# Designing an antibody against ribosome-binding factor A

The target is bacterial ribosome-binding factor A: MKEETQRQKKINRQLQRDLGEMLQQDGSAIHSGVMFTVTQVRVTADLSIARVYLSLFPADDPEAIVAKVNDAAGELRYNLGKRVRHQLRKVPELHFYLDDSLDYIEKIEDKLNED

The starting antibody Fv, numbered sequentially along each chain: VH: QVQLKQSGPGLVQPGGSLSITCTVSGFSLTSYNVHWVRQSPGKGLEWLGVILVLGSTGYNTPFTSRLSINKDNSKSQVFFKMNSLQSNDTAIYYCARSHKGDSGDMDYWGQGTLVTVSA VL: DIQMTQSPVILSVSPGERVSFSCRASQSISKALHWYQQRTNGSPRLLIKYATTLNSGIPSRFSGSGSGTDFTLSINSVESEDIADYYCQQYLQLPLTFGAGTKLELK

Predicted complex (target, then binder):
């Protein structure tokens, strides 16, 4: 398994900050009543794709909300480009995923206990 | 033992500022969200805002211009600051934790801080 | 904002009776609802989460039911320690909102 370069790690942190701020400011246009947190960004070495992991608070159906964010990915990519045009030669495509490591484990345990 | 201990009661002049420190023990602020909720005879329980485990804050709309929530994970402290208080801000103010997941289940609460805004 | 409406305002019962508390949401909230107890001079105490799940340490005489807009908290045999105010709270979306509460008192 290939390790990320120091350049990728730097870009990951920058994109995490930028996308976090963008969603904090504009996320209500995608889905109102939820706080979006960007917990991790993983960019490909060629900068073609950024995998963006989201934590959502509160949410009953977080997968549905992530789907709405992916539907808005083009607009988010355009706006990201305006923020980073002097730092990055290429603006990656944005693919959003739910970061549900603890929440998913708790929901599975709750469903099992309901039996 | 999970505890949230709040700084003591306050008397605030109209237009003044309120600061409350919630000191937590028995859990880490990196694993739990902390909410602020107030209770008054006129409005009952009213959610004011939250600070999430990674430090993002959300505020109830009427308070966005005058409420600030911060924390220091290493000191196990959450800081509540509200400006421009008026008489209708008289209430008991609580801090409460919830799991870092998506449910907002406030399972442990502080003892409350009575705040009186004199006319 | 999602409004939570609790009824009745006051419930008066004798010890050992079954009692039910009603909570209605202004829109569907699925099962995104918690119940709290607050005794005189105390802080709120989480009783039921996700509409039906007892929080740790809560006596089994408490139960919750419902989904969508109509929710019920029940105590199947009221004890004197259950004298308190009871609140529902939705967590489908921000702002988190509470009902106005129902006071339980003994006759």
């Amino acid at each position: 398994m290939k390790e990320e370069t120091q350049r990728q790690k730097k870009i990951n942190r920058q994109l995490q900050r930028d996308l976090g701020e963008m969603l904090q400011q504009d996320g209500s246009a995608i889905h109102s009543g939820v706080m979006f947190t960007v917990t991790q960004v993983r960019v490909t070495a060629d900068l073609s794709i950024a995998r963006v992991y989201l934590s959502l608070f509160p949410a009953d159906d977080p997968e549905a909300i992530v789907a709405k964010v992916n539907d808005a990915a083009g607009e988010l990519r355009y706006n990201l480009g305006k923020r980073v045009r002097h730092q990055l030669r290429k603006v990656p495509e944005l693919h959003f995923y739910l970061d549900d490591s603890l929440d998913y484990i708790e929901k599975i345990e709750d469903k099992l206990n309901e039996d | 033992q999970v505890q949230l201990k709040q700084s003591g009661p306050g008397l605030v002049q109209p237009g003044g500022s309120l600061s409350i420190t919630c000191t937590v023990s028995g859990f880490s602020l990196t694993s739990y969200n902390v909410h602020w909720v107030r209770q008054s005879p006129g409005k009952g329980l009213e959610w004011l805002g939250v600070i999430l485990v990674l430090g993002s804050t959300g505020y109830n709309t009427p308070f966005t211009s005058r409420l600030s929530i911060n924390k220091d994970n290493s000191k196990s402290q959450v800081f509540f600051k509200m400006n421009s208080l008026q008489s209708n801000d008289t209430a008991i103010y609580y801090c409460a934790r919830s799991h870092k997941g998506d449910s907002g289940d406030m399972d442990y609460w502080g003892q409350g801080t009575l705040v009186t805004v004199s006319a | 904002d999602i409004q939570m409406t609790q009824s009745p305002v006051i419930l008066s019962v004798s010890p050992g009776e079954r009692v039910s508390f009603s909570c209605r949401a202004s829109q569907s909230i699925s099962k995104a609802l918690h119940w709290y107890q607050q005794r005189t001079n105390g802080s709120p105490r989480l009783l039921i989460k996700y509409a039906t799940t007892l929080n740790s340490g809560i006596p089994s005489r408490f139960s919750g039911s419902g989904s969508g807009t109509d929710f019920t908290l029940s105590i199947n045999s009221v004890e004197s320690e259950d004298i308190a105010d009871y609140y529902c709270q939705q967590y489908l979306q921000l702002p988190l909102t509470f009902g106005a509460g129902t006071k339980l008192e003994l006759k």

Every structure and change in binding described here is a prediction rather than a measurement.

## CDR-H2 and CDR-L3

What does heavy L52->Y do? It ranks far lower than the starting design. The CDR-H2 leucine rests against target M35 and F57, and with tyrosine no reliable complex emerges. This greasy patch may have too little room for a larger ring with a polar tip.

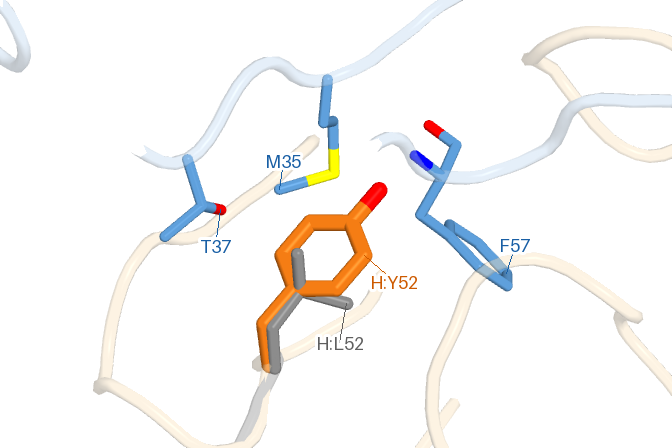
Heavy L52->Y is overlaid on the earlier pose near target M35, T37 and F57, with the old side chain gray, the new one orange and target residues blue. Each close-up shows one of several predicted models, with close polar atoms joined by dashes; only those that persist from model to model count as bonds in the text.

How does heavy L54->I / light L94->N fare? The pair is predicted to be strongly deleterious. Heavy L54 lies against target T39, while light L94 covers target G33, M35 and P58 and forms a backbone hydrogen bond with G33. The variant's placement is uncertain. Altered branching at heavy 54 or a polar amide on a nonpolar surface could each be responsible.

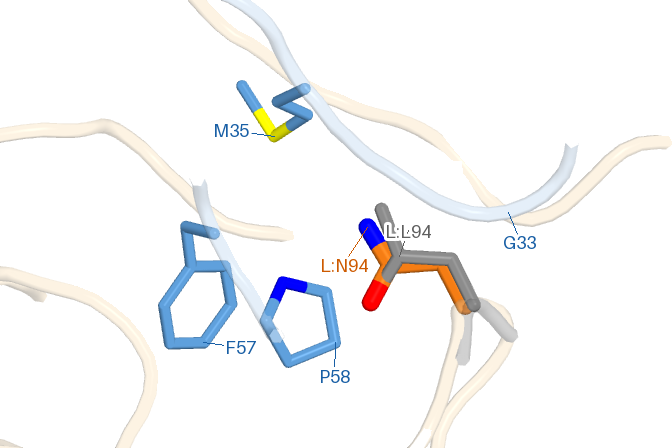
Light L94->N is overlaid on the earlier pose beside target G33, M35, F57 and P58.

## CDR-H3 and the light chain

What comes of heavy K100->R / light Y91->R? It ranks lower. Heavy K100 leans on target L102, and light Y91, in CDR-L3, grazes target P58 and A59. These nonpolar neighbors offer arginine no charged partner, but without a trustworthy pose that explanation is tentative.

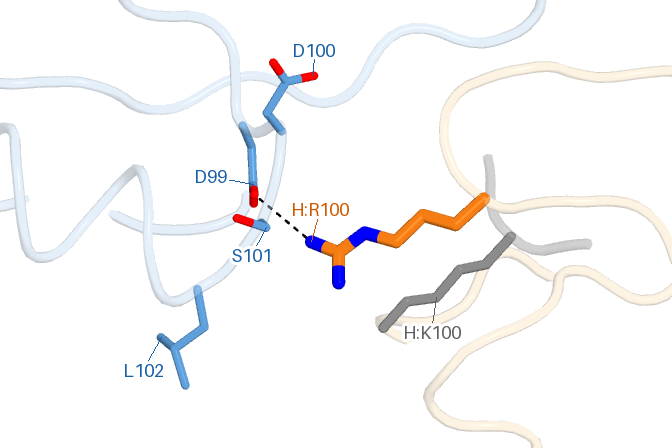
Heavy K100->R is shown with target D99, D100, S101 and L102.

What about heavy H99->F / light N55->H? This trial ranks higher, and both edits enter the working design. Heavy H99 only brushes target E106, whereas phenylalanine settles against target I105, E106 and E109. Its nonpolar ring can cover isoleucine and the carbon stems of the glutamates. Light 55, in CDR-L2, makes no lasting contact either way, so the heavy edit is the likelier contributor, though it is not tested alone.

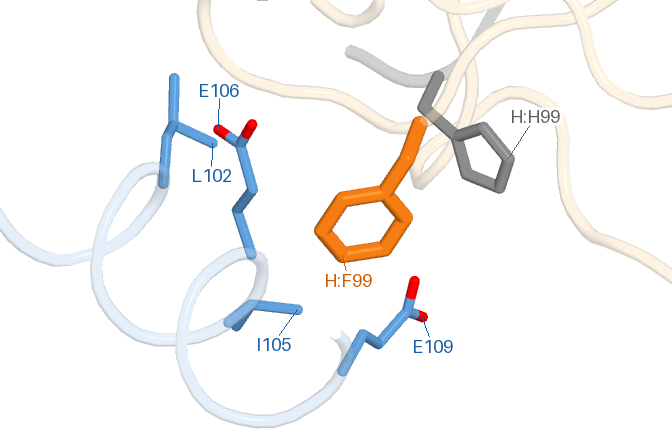
Heavy H99->F is shown with target L102, I105, E106 and E109.

What follows from heavy K100->I / light L96->Y? The prediction is deleterious. Heavy K100 now reaches target L102 and I105, but the shorter isoleucine keeps only L102. Light 96, in CDR-L3, skims target F57 and P58 as either residue. Two hydrogen bonds also disappear, heavy D102 to the target A59 backbone and light S30 to target D60, suggesting a shift in how the loops sit.

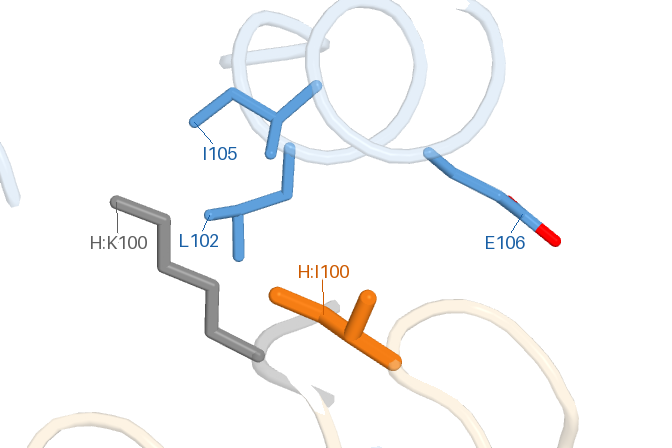
Heavy K100->I is shown with target L102, I105 and E106.

Where does heavy K100->P / heavy D102->Y rank? About level with the working design, which stays as it is. Proline keeps target L102 but loses I105. Heavy D102 sits near the like charges of target D103 and E106. Tyrosine removes that charge, retains the backbone bond and packing with target A59, and adds contact with target P62, L98 and D103. A gain at one position may offset a loss at the other.

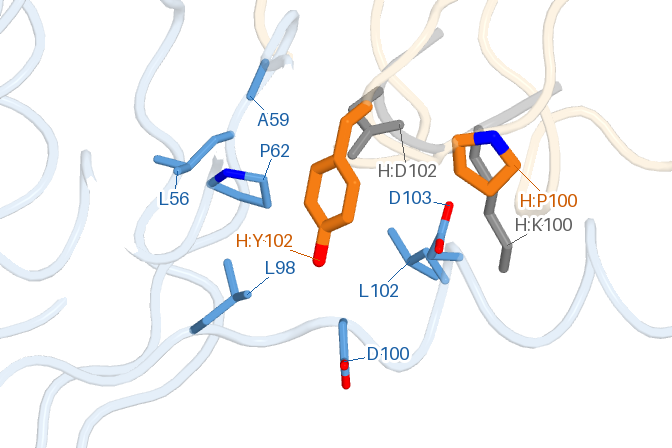
Heavy K100->P / heavy D102->Y is shown amid target A59, P62, L98, L102 and D103.

What is the effect of heavy S103->F / heavy G104->I? It ranks much lower. The serine hydrogen-bonds to target E106, and the glycine lightly touches target F57. Phenylalanine cannot supply that bond, and isoleucine adds bulk and limits backbone flexibility. Either could disturb CDR-H3, although no dependable pose shows how.

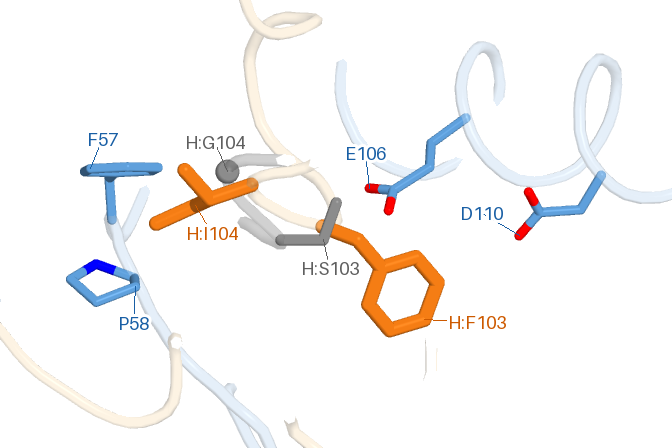
Heavy S103->F / heavy G104->I is overlaid on the earlier pose near target F57, P58, E106 and D110.

And heavy G101->M / heavy D102->I? This pair is predicted to be strongly deleterious. The glycine grazes target L56, F57 and E106, and methionine only skims target F57 and L102. Isoleucine keeps the backbone bond and packing with target A59 and adds P62. These contacts do not explain the drop; the loop may depend on glycine's flexibility.

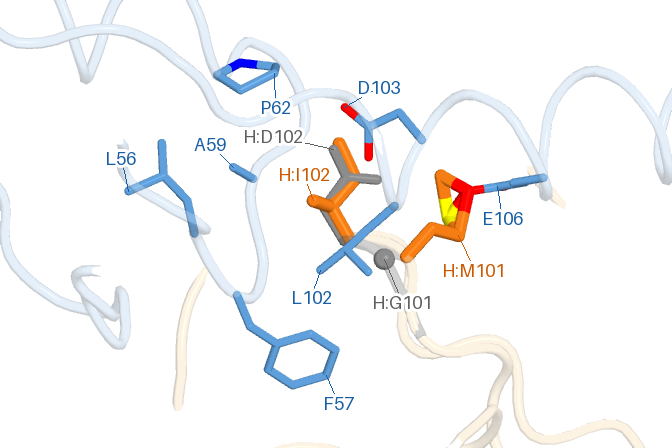
Heavy G101->M / heavy D102->I is shown with target L56, F57, A59, P62, L102 and E106.

## Around target G33, M35 and P58

How does heavy G58->Y / light L94->F turn out? It ranks far below the working design. Heavy G58, in CDR-H2, just touches target M35, which light L94 also covers. The variant cannot be placed with confidence, and two new rings beside the same methionine may crowd it.

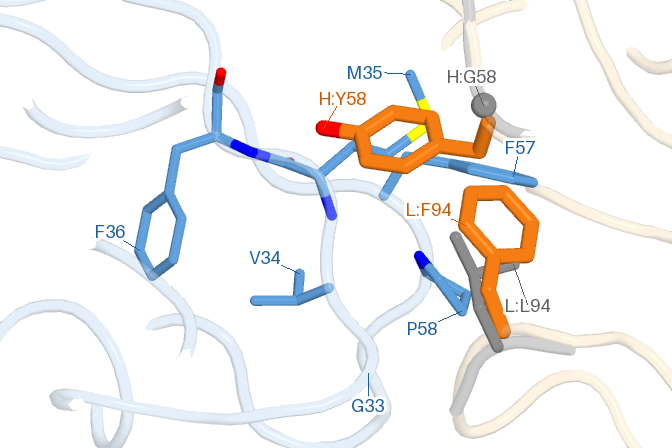
Heavy G58->Y / light L94->F is overlaid on the earlier pose near target G33, M35, F57 and P58.

What happens with light S30->H / light L94->F? Again the ranking is far lower, with no reliable pose. The edits replace the CDR-L1 serine that hydrogen-bonds to target D60 and the leucine over target G33, M35 and P58. Phenylalanine at light 94 is common to this trial and the previous one, which casts suspicion on it without isolating it.

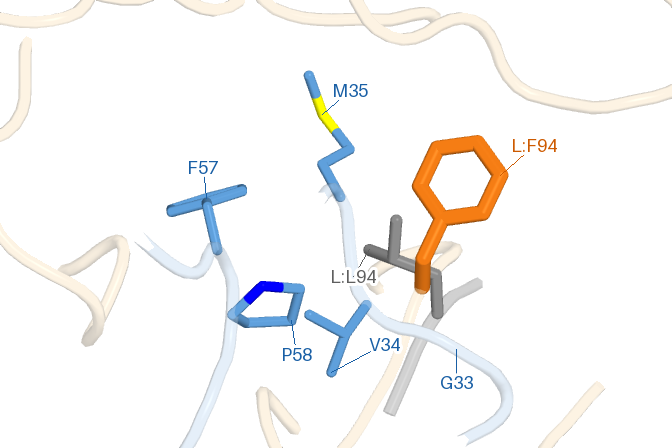
Light L94->F is shown with target G33, V34, M35, F57 and P58.

What does light L94->V / light L96->M bring? The predicted effect is strongly deleterious. Valine keeps the backbone bond and packing with target G33 but no longer reaches M35 or P58. Methionine presses on target F57, which leucine only grazed, while the light S30 bond to target D60 is lost. Together, the variants at light 94 suggest that leucine's length and shape matter as well as its nonpolar character.

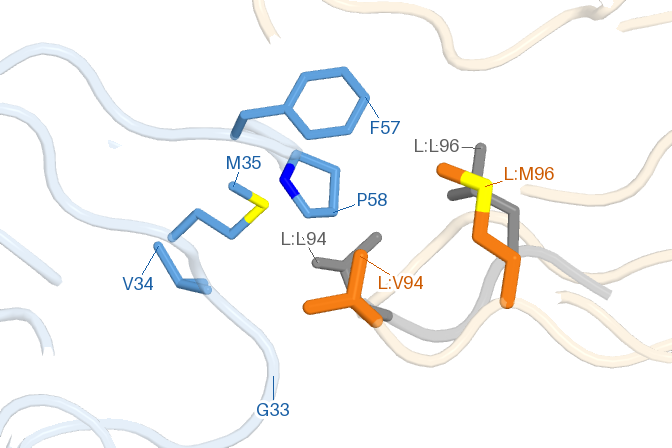
Light L94->V / light L96->M is shown with target G33, V34, M35, F57 and P58.

## The target's acidic helix and neighboring loop and strand

How does heavy K100->V / light K49->N compare? It ranks much lower. Valine hardly reaches target L102, where lysine lies along both L102 and I105. Light K49, a framework residue, forms a salt bridge with target D110, and the short, neutral asparagine has no lasting contact. Either loss could matter.

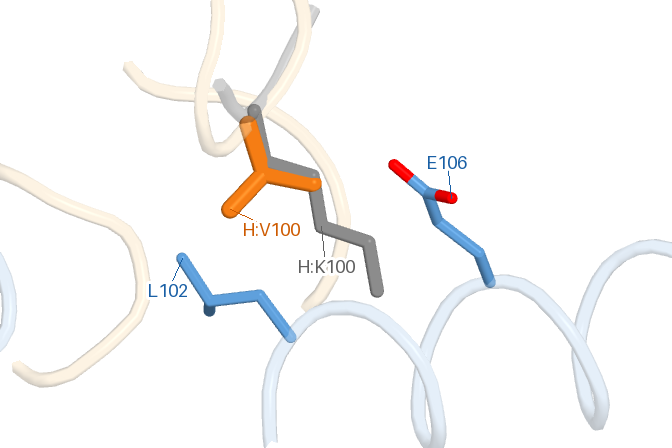
Heavy K100->V is shown near target L102 and E106, with the old binder overlaid on the new pose.

What does heavy D102->P do on its own? It is predicted to be strongly beneficial and joins the working design. Proline preserves the packing and backbone bond with target A59, presumably through its carbonyl, and removes the negative charge near target D103 and E106. Elsewhere, heavy F99 gains contact with target D103 and light L92 with target D60, while the light S30 bond to D60 disappears.

Relief of repulsion is a plausible cause. Tyrosine and isoleucine also remove the charge without a net gain, so either their accompanying edits mask the benefit or proline adds something, such as a stiffer loop.

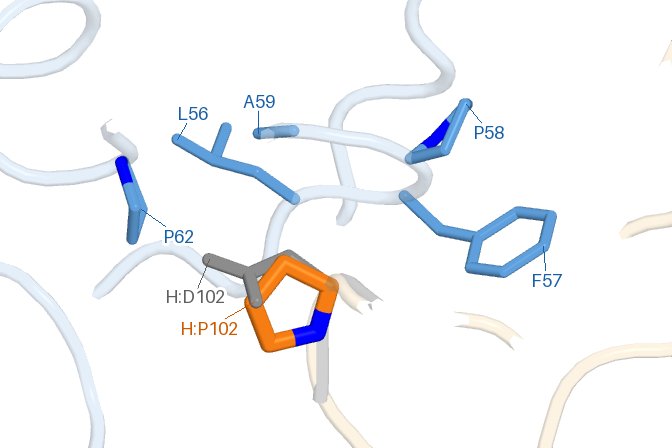
Heavy D102->P is shown near target L56, F57, P58, A59 and P62, with the old binder overlaid on the new pose.

What results from heavy N33->H / heavy S56->D? The pair ranks higher, and both edits are carried forward. In CDR-H1, asparagine only brushes target F57, whereas the histidine ring rests against it. In CDR-H2, serine grazes target M35, whereas aspartate hydrogen-bonds to target T37, whose hydroxyl suits a carboxylate. Both contacts could help, and their shares are unknown.

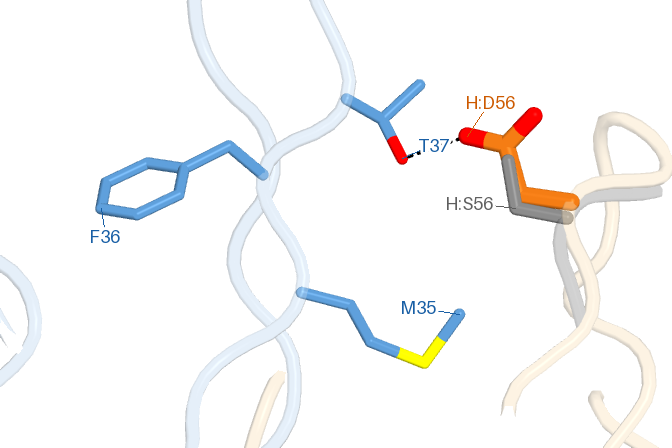
Heavy S56->D is shown with target M35, F36 and T37.

How does heavy F99->L / light Y91->F fare? It is predicted to be neutral and is not kept. Heavy F99 now lies against target D103, E106 and K107. Leucine holds none of these, and heavy K100 also loses its contact with target D103. Light 91 sits against target A59 and D60 with or without its hydroxyl. The contacts do not explain why these losses cost so little.

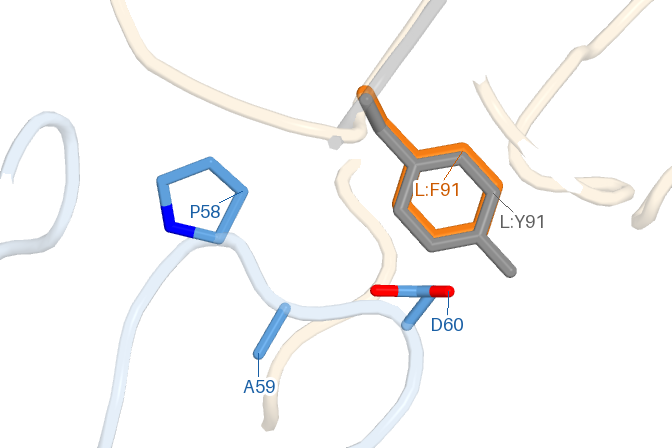
Light Y91->F is shown with target P58, A59 and D60.

## What the target wants

The best design ranks far higher than the start and has a confidently predicted interface. It carries heavy N33->H / S56->D / H99->F / D102->P and light N55->H: VH: QVQLKQSGPGLVQPGGSLSITCTVSGFSLTSYHVHWVRQSPGKGLEWLGVILVLGDTGYNTPFTSRLSINKDNSKSQVFFKMNSLQSNDTAIYYCARSFKGPSGDMDYWGQGTLVTVSA VL: DIQMTQSPVILSVSPGERVSFSCRASQSISKALHWYQQRTNGSPRLLIKYATTLHSGIPSRFSGSGSGTDFTLSINSVESEDIADYYCQQYLQLPLTFGAGTKLELK

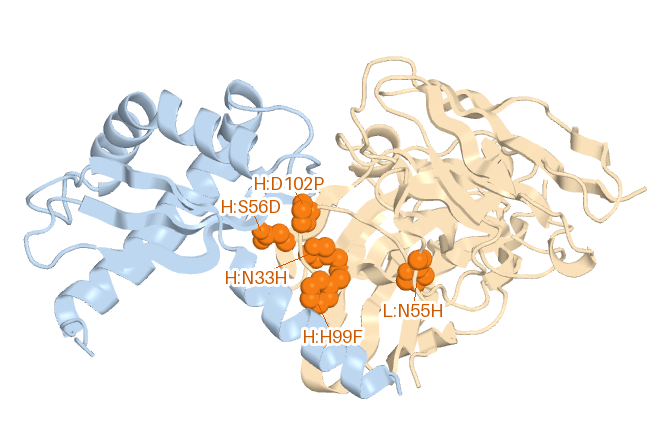
The final complex shows the target in pale blue, the binder in pale orange and the changed side chains as orange spheres.

The predictions favor close-fitting cover for target M35, F57 and P58: leucines at heavy 52 and light 94, with histidines at heavy 33 and 35 against F57. On the neighboring strand, they favor heavy L54 over target T37 and T39, and a hydrogen-bond acceptor such as heavy D56 for T37.

Backbone bonds hold light 94 to target G33 and heavy 102 to target A59. Proline at heavy 102, replacing an acid beside the acidic helix, is the only gain isolated to one edit. Heavy F99 and K100 lie against that helix, though neither appears indispensable, and light A32, Y91 and L92 surround target D60.

The predictions disfavor tyrosine at heavy 52. With less certainty, because the edits come in pairs, they also disfavor replacing light L94, adding bulk at heavy G58, G101, S103 or G104, placing isoleucine or valine at heavy 100, and removing the positive charge of light K49.